The target is the copper chaperone CopZ from Flavobacteriaceae: MKTEIFVQNVKCGGCGTTISKRLQKLEGVSEVMVDPAEGKIILEHQEEAALDQAPKILKSLGYPLAEVSNSLRDKAKSFVSCGIGRLDKA

The starting design is an 86-residue minibinder: SELREALRALRSYRRRVRRHVRRNGLDSRDLRRKLRRVFRTMIREVREILERGDDDYETLNYVLQRQFDRIIRLIQEARAALAAAQ

Here is the predicted structure of the unmutated complex.
Amino acid sequence: MKTEIFVQNVKCGGCGTTISKRLQKLEGVSEVMVDPAEGKIILEHQEEAALDQAPKILKSLGYPLAEVSNSLRDKAKSFVSCGIGRLDKA
Amino acid sequence: SELREALRALRSYRRRVRRHVRRNGLDSRDLRRKLRRVFRTMIREVREILERGDDDYETLNYVLQRQFDRIIRLIQEARAALAAAQ
Repeated sequence: MKTEIFVQNVKCGGCGTTISKRLQKLEGVSEVMVDPAEGKIILEHQEEAALDQAPKILKSLGYPLAEVSNSLRDKAKSFVSCGIGRLDKA
Repeated sequence: SELREALRALRSYRRRVRRHVRRNGLDSRDLRRKLRRVFRTMIREVREILERGDDDYETLNYVLQRQFDRIIRLIQEARAALAAAQ
């Protein structure tokens, strides 16, 4: 089954790499797709438990859900998350 | 404060870069010196932006992406130099 999650602070492909790598480690997640332009994450998953954990992980990386508060700390964390994603590609 | 937290995140990124460099066998005095210069510049520019009190996310992102570009290029150059020495 596929679930759409909308987040803030996704700006580039590096962000997508970080998000994908981290969420794919969740049990019951088979595929993660990130659309930076829409701030959209598509989870292909077989267990609903992944839906409980994904928002917490995204917040910790600097990508709070669209309806949740978005602090400067979240923004700064998103920049670091993006930079790590770019580093991992290097 | 928010400034302190942002700087903490940048120091975390610095640690990840240093680990990446070490794990890939790229660690050298020359690369460490060049990376130190880039991180010093990055931290200074972020501090200046955040001390203005603006929520200027676009400028902050632009500055950081430029410095990330420089770090990636330094790593790529070090990788090429290592390959040439072998």

The site is a largely helical stretch of the target, from Leu72 to Ala90, where greasy Phe79, Ile84 and Leu87 lie near charged Arg73 and Arg86. The binder meets it with helices 1 and 3. Every structure and outcome here comes from computer prediction, and no binding was measured. Each mutant alters the binder and is compared with the baseline, the best design so far.

## Mutant 1

Problem: Binder His20 touches target Leu87, and binder Asn61 touches target Phe79. What do His20Phe and Asn61Ser do together?

Solution: Predicted binding is about the same, so the baseline stays. Both new residues keep their partners, suggesting some tolerance at these positions.

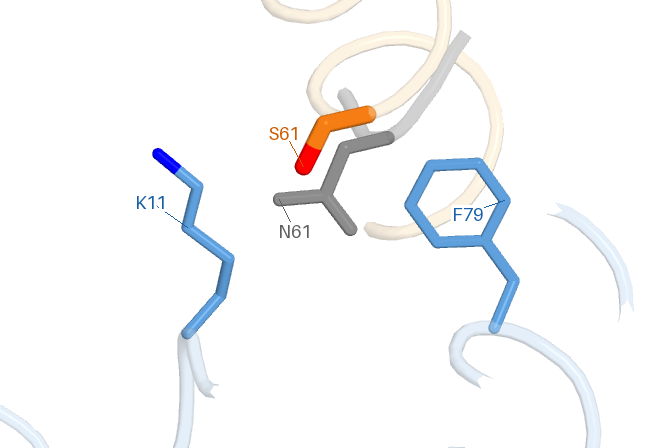
Asn61Ser near target Lys11 and Phe79, with the old side chain gray, the new one orange and target residues blue. Each close-up shows one of several predicted models, with close polar atoms joined by dashes; the text goes by what most predictions agree on, which may be fewer bonds.

## Mutant 2

Problem: Binder Tyr13 rests on target Gly83 and Ile84, while binder Gln65 hydrogen-bonds to target Arg86. How do Tyr13Met and Gln65Ile fare?

Solution: Predicted binding is weaker, with no reliable placement of the binder. Losing the ring, the polar amide or both could be responsible.

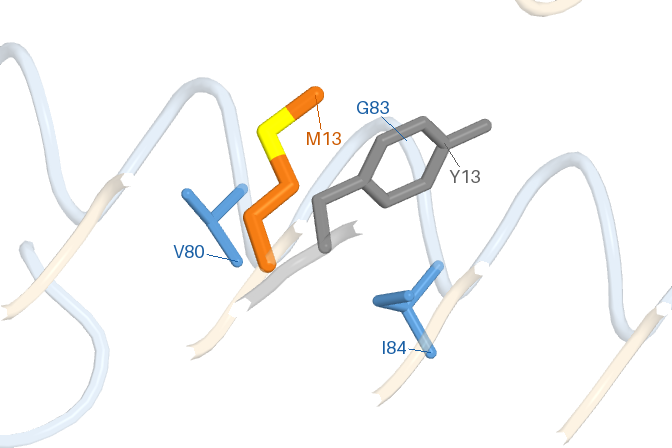
Tyr13Met near target Val80, Gly83 and Ile84.

## Mutant 3

Problem: What does His20Leu do to the contact with target Leu87?

Solution: Predicted binding hardly moves, and the baseline stands. Leucine also meets Leu87, so this contact apparently needs no ring.

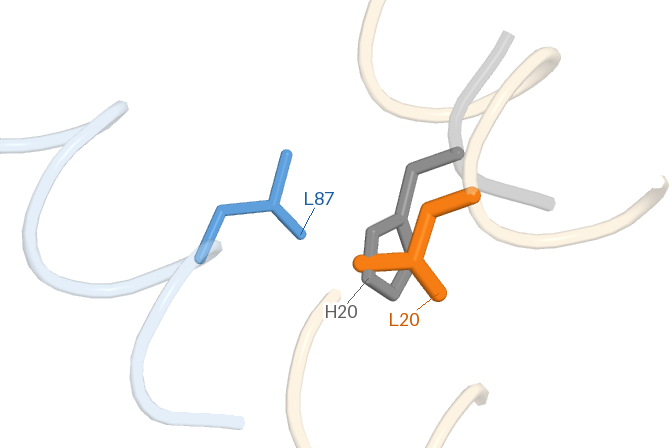
His20Leu beside target Leu87.

## Mutant 4

Problem: Binder Ala6 only grazes target Ala76. What follows from Ala6Glu?

Solution: Predicted binding is stronger, and this becomes the baseline. Glutamate merely brushes target Leu72 and Ala76, while binder Glu2 leaves Leu72. The contacts do not explain the gain.

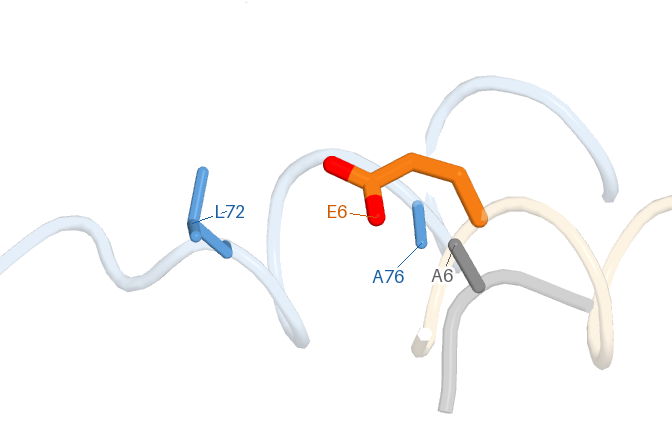
Ala6Glu near target Leu72 and Ala76.

## Mutant 5

Problem: Binder Glu5 lies against target Arg73, and binder Leu64 against target Phe79. What about Glu5Trp with Leu64Lys?

Solution: Predicted binding stays level, and neither is kept. Both retain their partners, lysine perhaps through its hydrocarbon stem. Target Phe79 trades binder Tyr57 and Leu60 for Leu10 and Tyr13, so gains and losses may cancel.

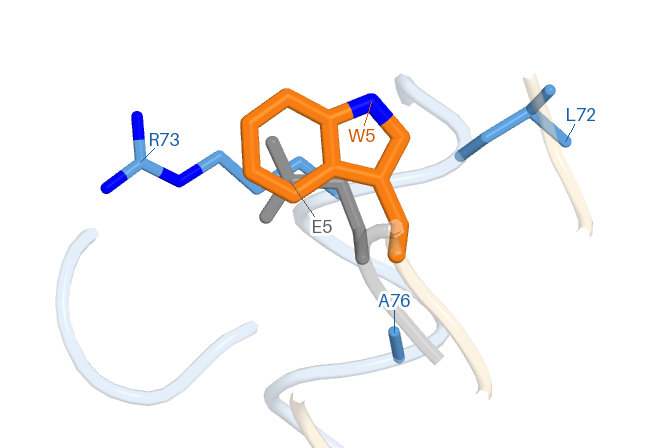
Glu5Trp near target Leu72, Arg73 and Ala76.

## Mutant 6

Problem: Binder Arg79 hydrogen-bonds to the backbone of target Ala90. Does Arg79Lys matter?

Solution: Predicted binding is essentially unchanged, so arginine stays. Lysine, another long, positive donor, makes the same bond.

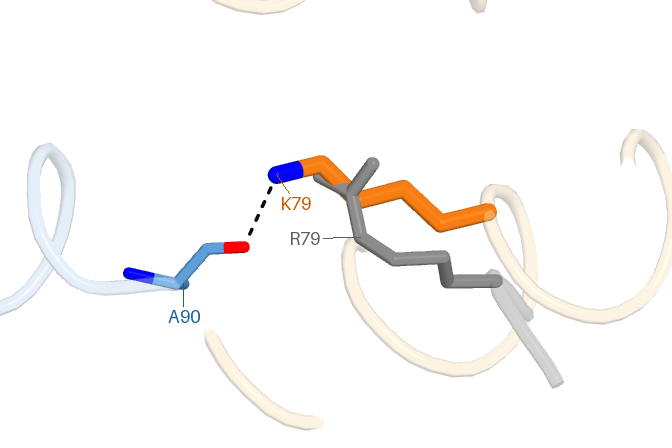
Arg79Lys beside target Ala90.

## Mutant 7

Problem: Binder Tyr13 covers target Gly83 and Ile84. What does Tyr13His do?

Solution: The mutant has weaker predicted binding and no trustworthy docked position. Glycine leaves the target's helix exposed, and tyrosine's broad ring probably covers it better than histidine can.

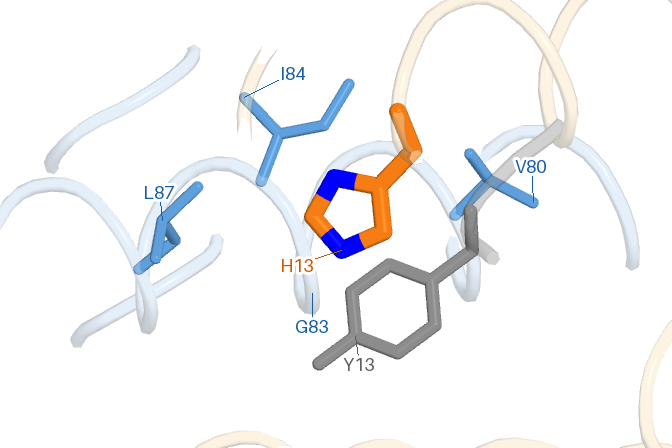
Tyr13His near target Val80, Gly83, Ile84 and Leu87.

## Mutant 8

Problem: Binder Arg16 leans on target Ile84. How does Arg16Asn compare?

Solution: Predicted binding is similar, and the baseline holds. Asparagine still reaches Ile84, so arginine's length and charge seem dispensable.

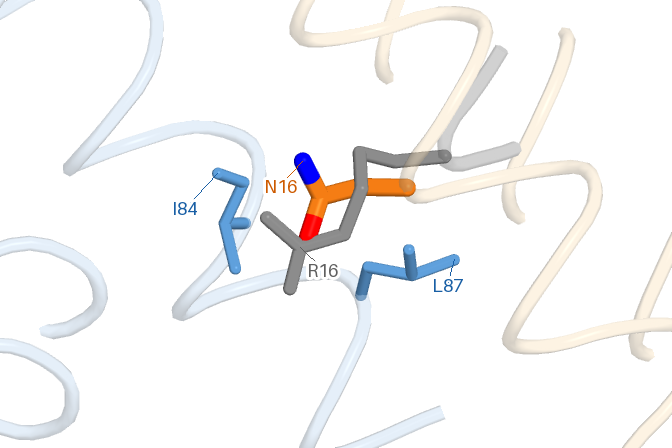
Arg16Asn near target Ile84 and Leu87.

## Mutant 9

Problem: Binder Glu5 contacts target Arg73, and binder His20 contacts target Leu87. What comes of Glu5Ile with His20Phe?

Solution: Predicted binding is stronger, and both enter the baseline. Each keeps its partner, and binder Glu2 regains target Leu72. Greasier side chains may suit Leu87 and the stem of Arg73. His20Phe brought no gain in mutant 1, which hints at Ile5 without isolating it.

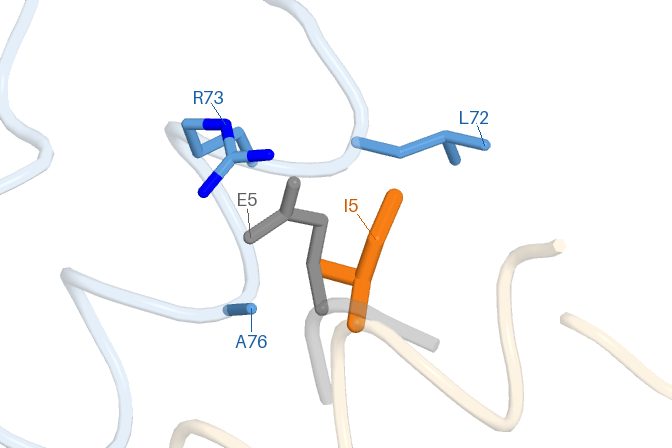
Glu5Ile near target Leu72, Arg73 and Ala76.

## Mutant 10

Problem: Binder Ile72 touches target Ala90, whose backbone accepts a hydrogen bond from binder Arg79. What do Ile72Lys and Arg79Leu do?

Solution: Predicted binding is far weaker, and no dependable complex emerges. Leucine's side chain cannot donate that bond, and lysine may be repelled by target Arg86. Either could contribute.

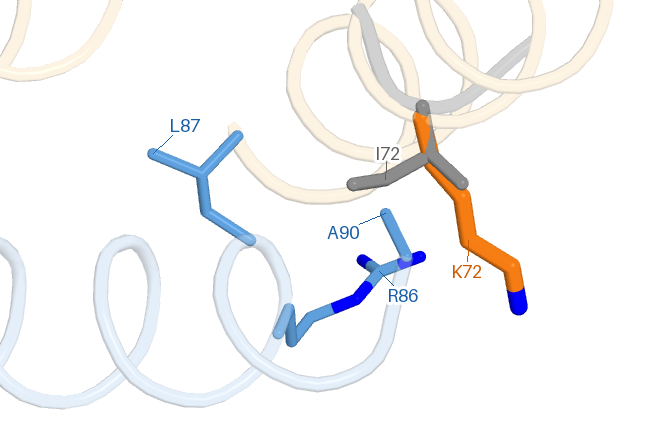
Ile72Lys, overlaid on the baseline's pose, near target Arg86, Leu87 and Ala90.

## Mutant 11

Problem: Binder Arg16 sits on target Ile84, and binder Leu64 on target Phe79. How do Arg16Tyr and Leu64Phe fare?

Solution: The pair gives stronger predicted binding and is carried forward. Tyr16 spans target Ile84 and Leu87 and hydrogen-bonds to Asp88, while Phe64 meets the Phe79 ring. Binder Tyr13 also gains a hydrogen bond to the target's Gly83 backbone. Broader aromatic packing plausibly helps, though the credit cannot be divided.

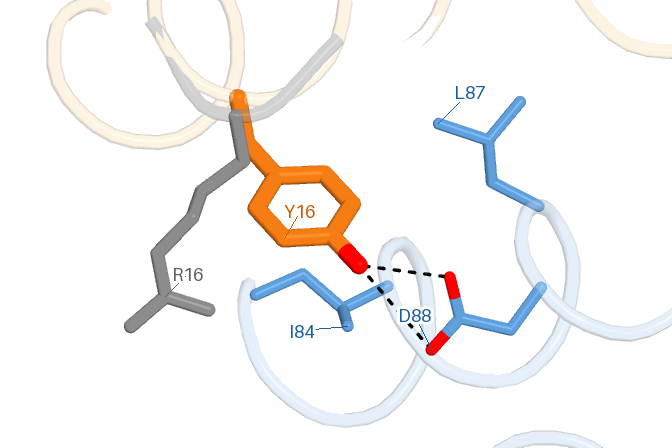
Arg16Tyr near target Ile84, Leu87 and Asp88.

## Mutant 12

Problem: Binder Ile75 skims target Leu87 and Ala90. What does Ile75Val change?

Solution: Predicted binding is comparable, and isoleucine stays. Valine brushes only Leu87, and so marginal a contact probably contributes little.

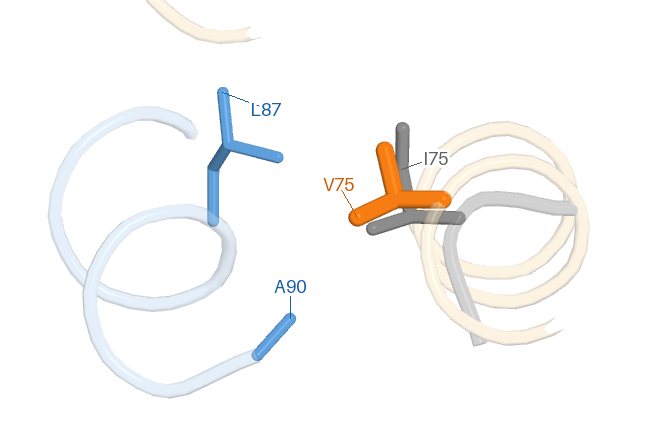
Ile75Val near target Leu87 and Ala90.

## Mutant 13

Problem: Binder Arg79 bonds to the target's Ala90 backbone. What happens with Arg79Trp?

Solution: Predicted binding is weaker. Tryptophan rests against Ala90 without the hydrogen bond. Since lysine kept both the bond and the predicted binding, a flexible, positive donor seems preferable to bulk.

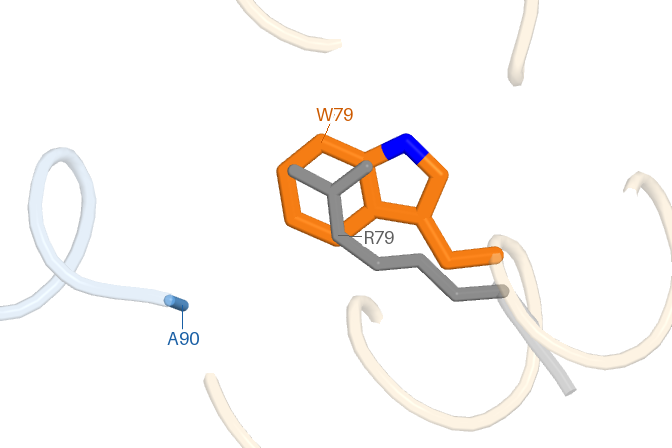
Arg79Trp beside target Ala90.

## Mutant 14

Problem: Binder Phe64 meets target Phe79, and binder Asp69 forms a salt bridge with target Arg86. What about Phe64Pro with Asp69Tyr?

Solution: This mutant's predicted binding is much weaker. Pro64 still touches target Phe79, but binder Tyr57, Leu60 and Asn61 let go of it, and Tyr69 finds no lasting partner. Proline may distort helix 3, and the lost salt bridge may add to the cost.

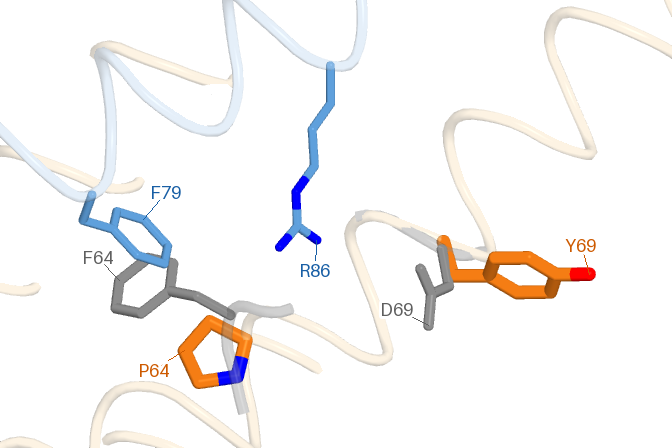
Phe64Pro and Asp69Tyr near target Phe79 and Arg86.

## Mutant 15

Problem: Binder Glu6 now rests on target Ala76. What does Glu6Met do?

Solution: Stronger predicted binding makes this the baseline. Methionine reaches target Leu72, Ala76 and Phe79, and its flexible, nonpolar chain likely fits this greasy patch better than a charged one.

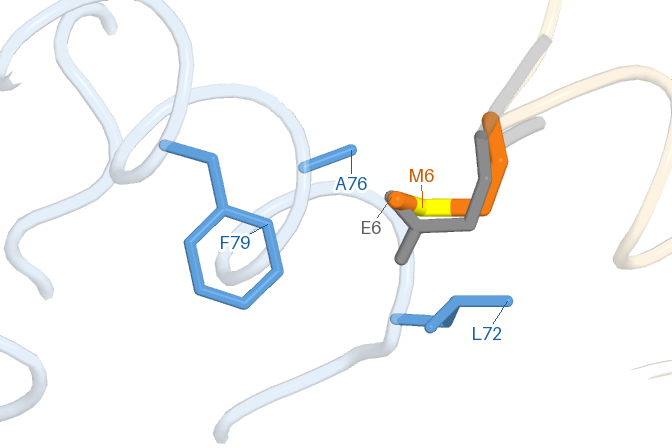
Glu6Met near target Leu72, Ala76 and Phe79.

## Mutant 16

Problem: Binder Gln65 touches target Cys12 and hydrogen-bonds to Arg86, while binder Ile72 contacts target Arg86, Leu87 and Ala90. How do Gln65Met and Ile72Val fare?

Solution: Together they give weaker predicted binding. Met65 moves to target Cys82 without the hydrogen bond, Val72 keeps only Arg86, and binder Tyr57 leaves target Asn9. Any of these losses could matter.

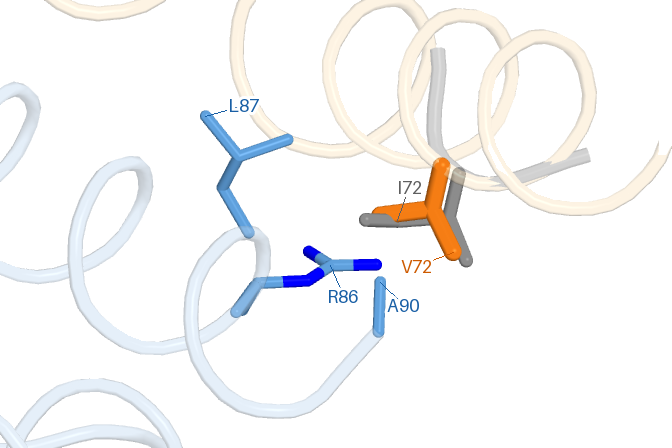
Ile72Val near target Arg86, Leu87 and Ala90.

## Mutant 17

Problem: Binder Ile75 still grazes target Leu87 and Ala90. What does Ile75Val do on this baseline?

Solution: Again predicted binding barely shifts, and isoleucine remains. Valine brushes both, as suits a position on the interface's fringe.

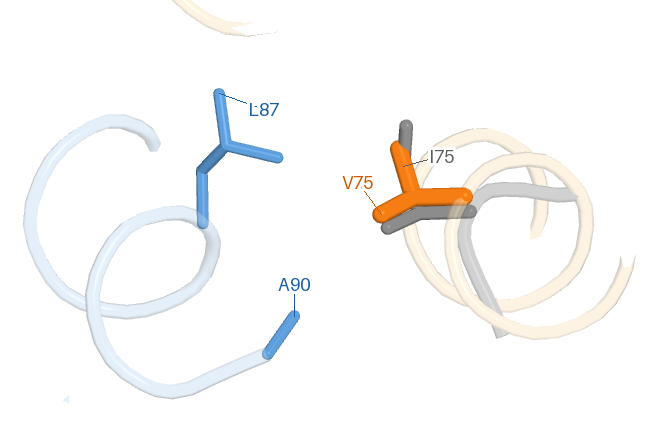
Ile75Val beside target Leu87 and Ala90.

## Mutant 18

Problem: Binder Phe20 lies on target Leu87. What follows from Phe20Tyr?

Solution: Predicted binding holds steady, so phenylalanine stays. The ring keeps its contact, and the added hydroxyl finds no target partner.

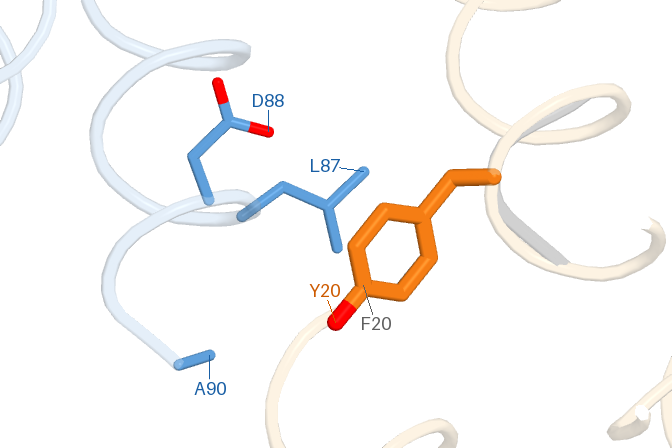
Phe20Tyr near target Leu87, Asp88 and Ala90.

## Mutant 19

Problem: Binder Gln65 meets target Cys12 and hydrogen-bonds to Arg86. What does Gln65Phe do?

Solution: Predicted binding is weaker. Phenylalanine touches target Lys11, Cys12, Cys82 and Arg86 but cannot hydrogen-bond, and binder Phe68 shifts from target Cys82 to Phe79. Wider contact apparently fails to replace the polar bond, consistent with the isoleucine and methionine mutants here.

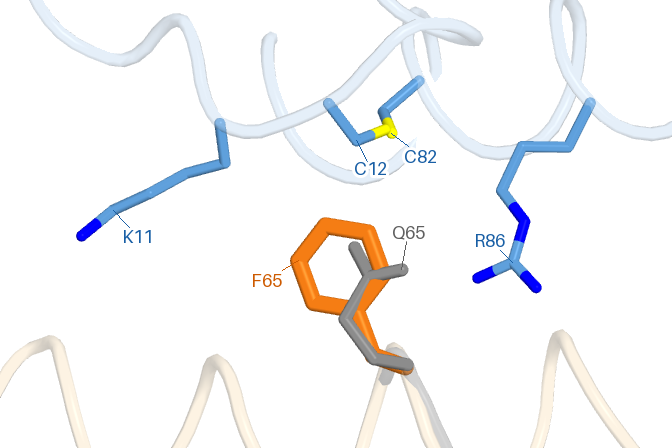
Gln65Phe near target Lys11, Cys12, Cys82 and Arg86.

## What this target wants

The best design is mutant 15: SELRIMLRALRSYRRYVRRFVRRNGLDSRDLRRKLRRVFRTMIREVREILERGDDDYETLNYVFQRQFDRIIRLIQEARAALAAAQ

It carries Glu5Ile, Ala6Met, Arg16Tyr, His20Phe and Leu64Phe. Its modelled interface is confident, and its predicted binding is far stronger than the starting design's.

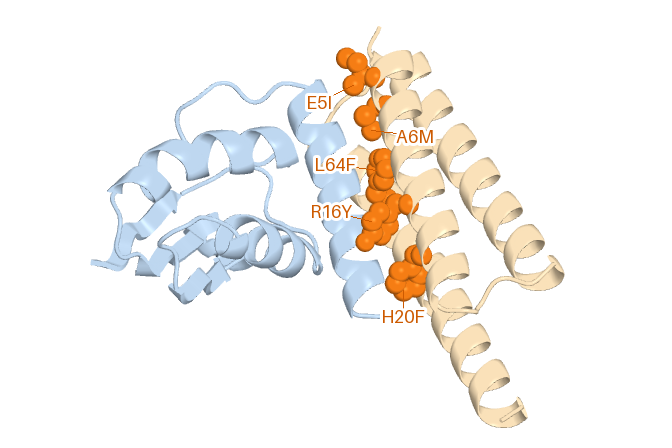
The final complex, with the target pale blue, the binder pale orange and side chains that differ from the start as orange spheres.

On binder helix 1, the predictions favor nonpolar side chains at positions 5 and 6 against target Leu72 and Ala76, with the clearest evidence for Met6. They favor Tyr13 over target Gly83 and Ile84, and probably Tyr16, whose ring covers target Leu87 while its hydroxyl reaches Asp88. Binder positions 20 and 75 appear tolerant.

On helix 3, the favored design gathers Tyr57, Leu60, Asn61 and Phe64 around target Phe79, and sets Phe68 and Ile72 against target Arg86. Polar partners matter too: binder Gln65 and Asp69 for target Arg86, and arginine or lysine at binder position 79 for the target's Ala90 backbone.

The predictions argue against histidine at binder position 13 and against trading the hydrogen bonds at 65 or 79 for greasy bulk. Proline at 64, tyrosine at 69 and lysine or valine at 72 also look risky, though each was tried only alongside another mutation.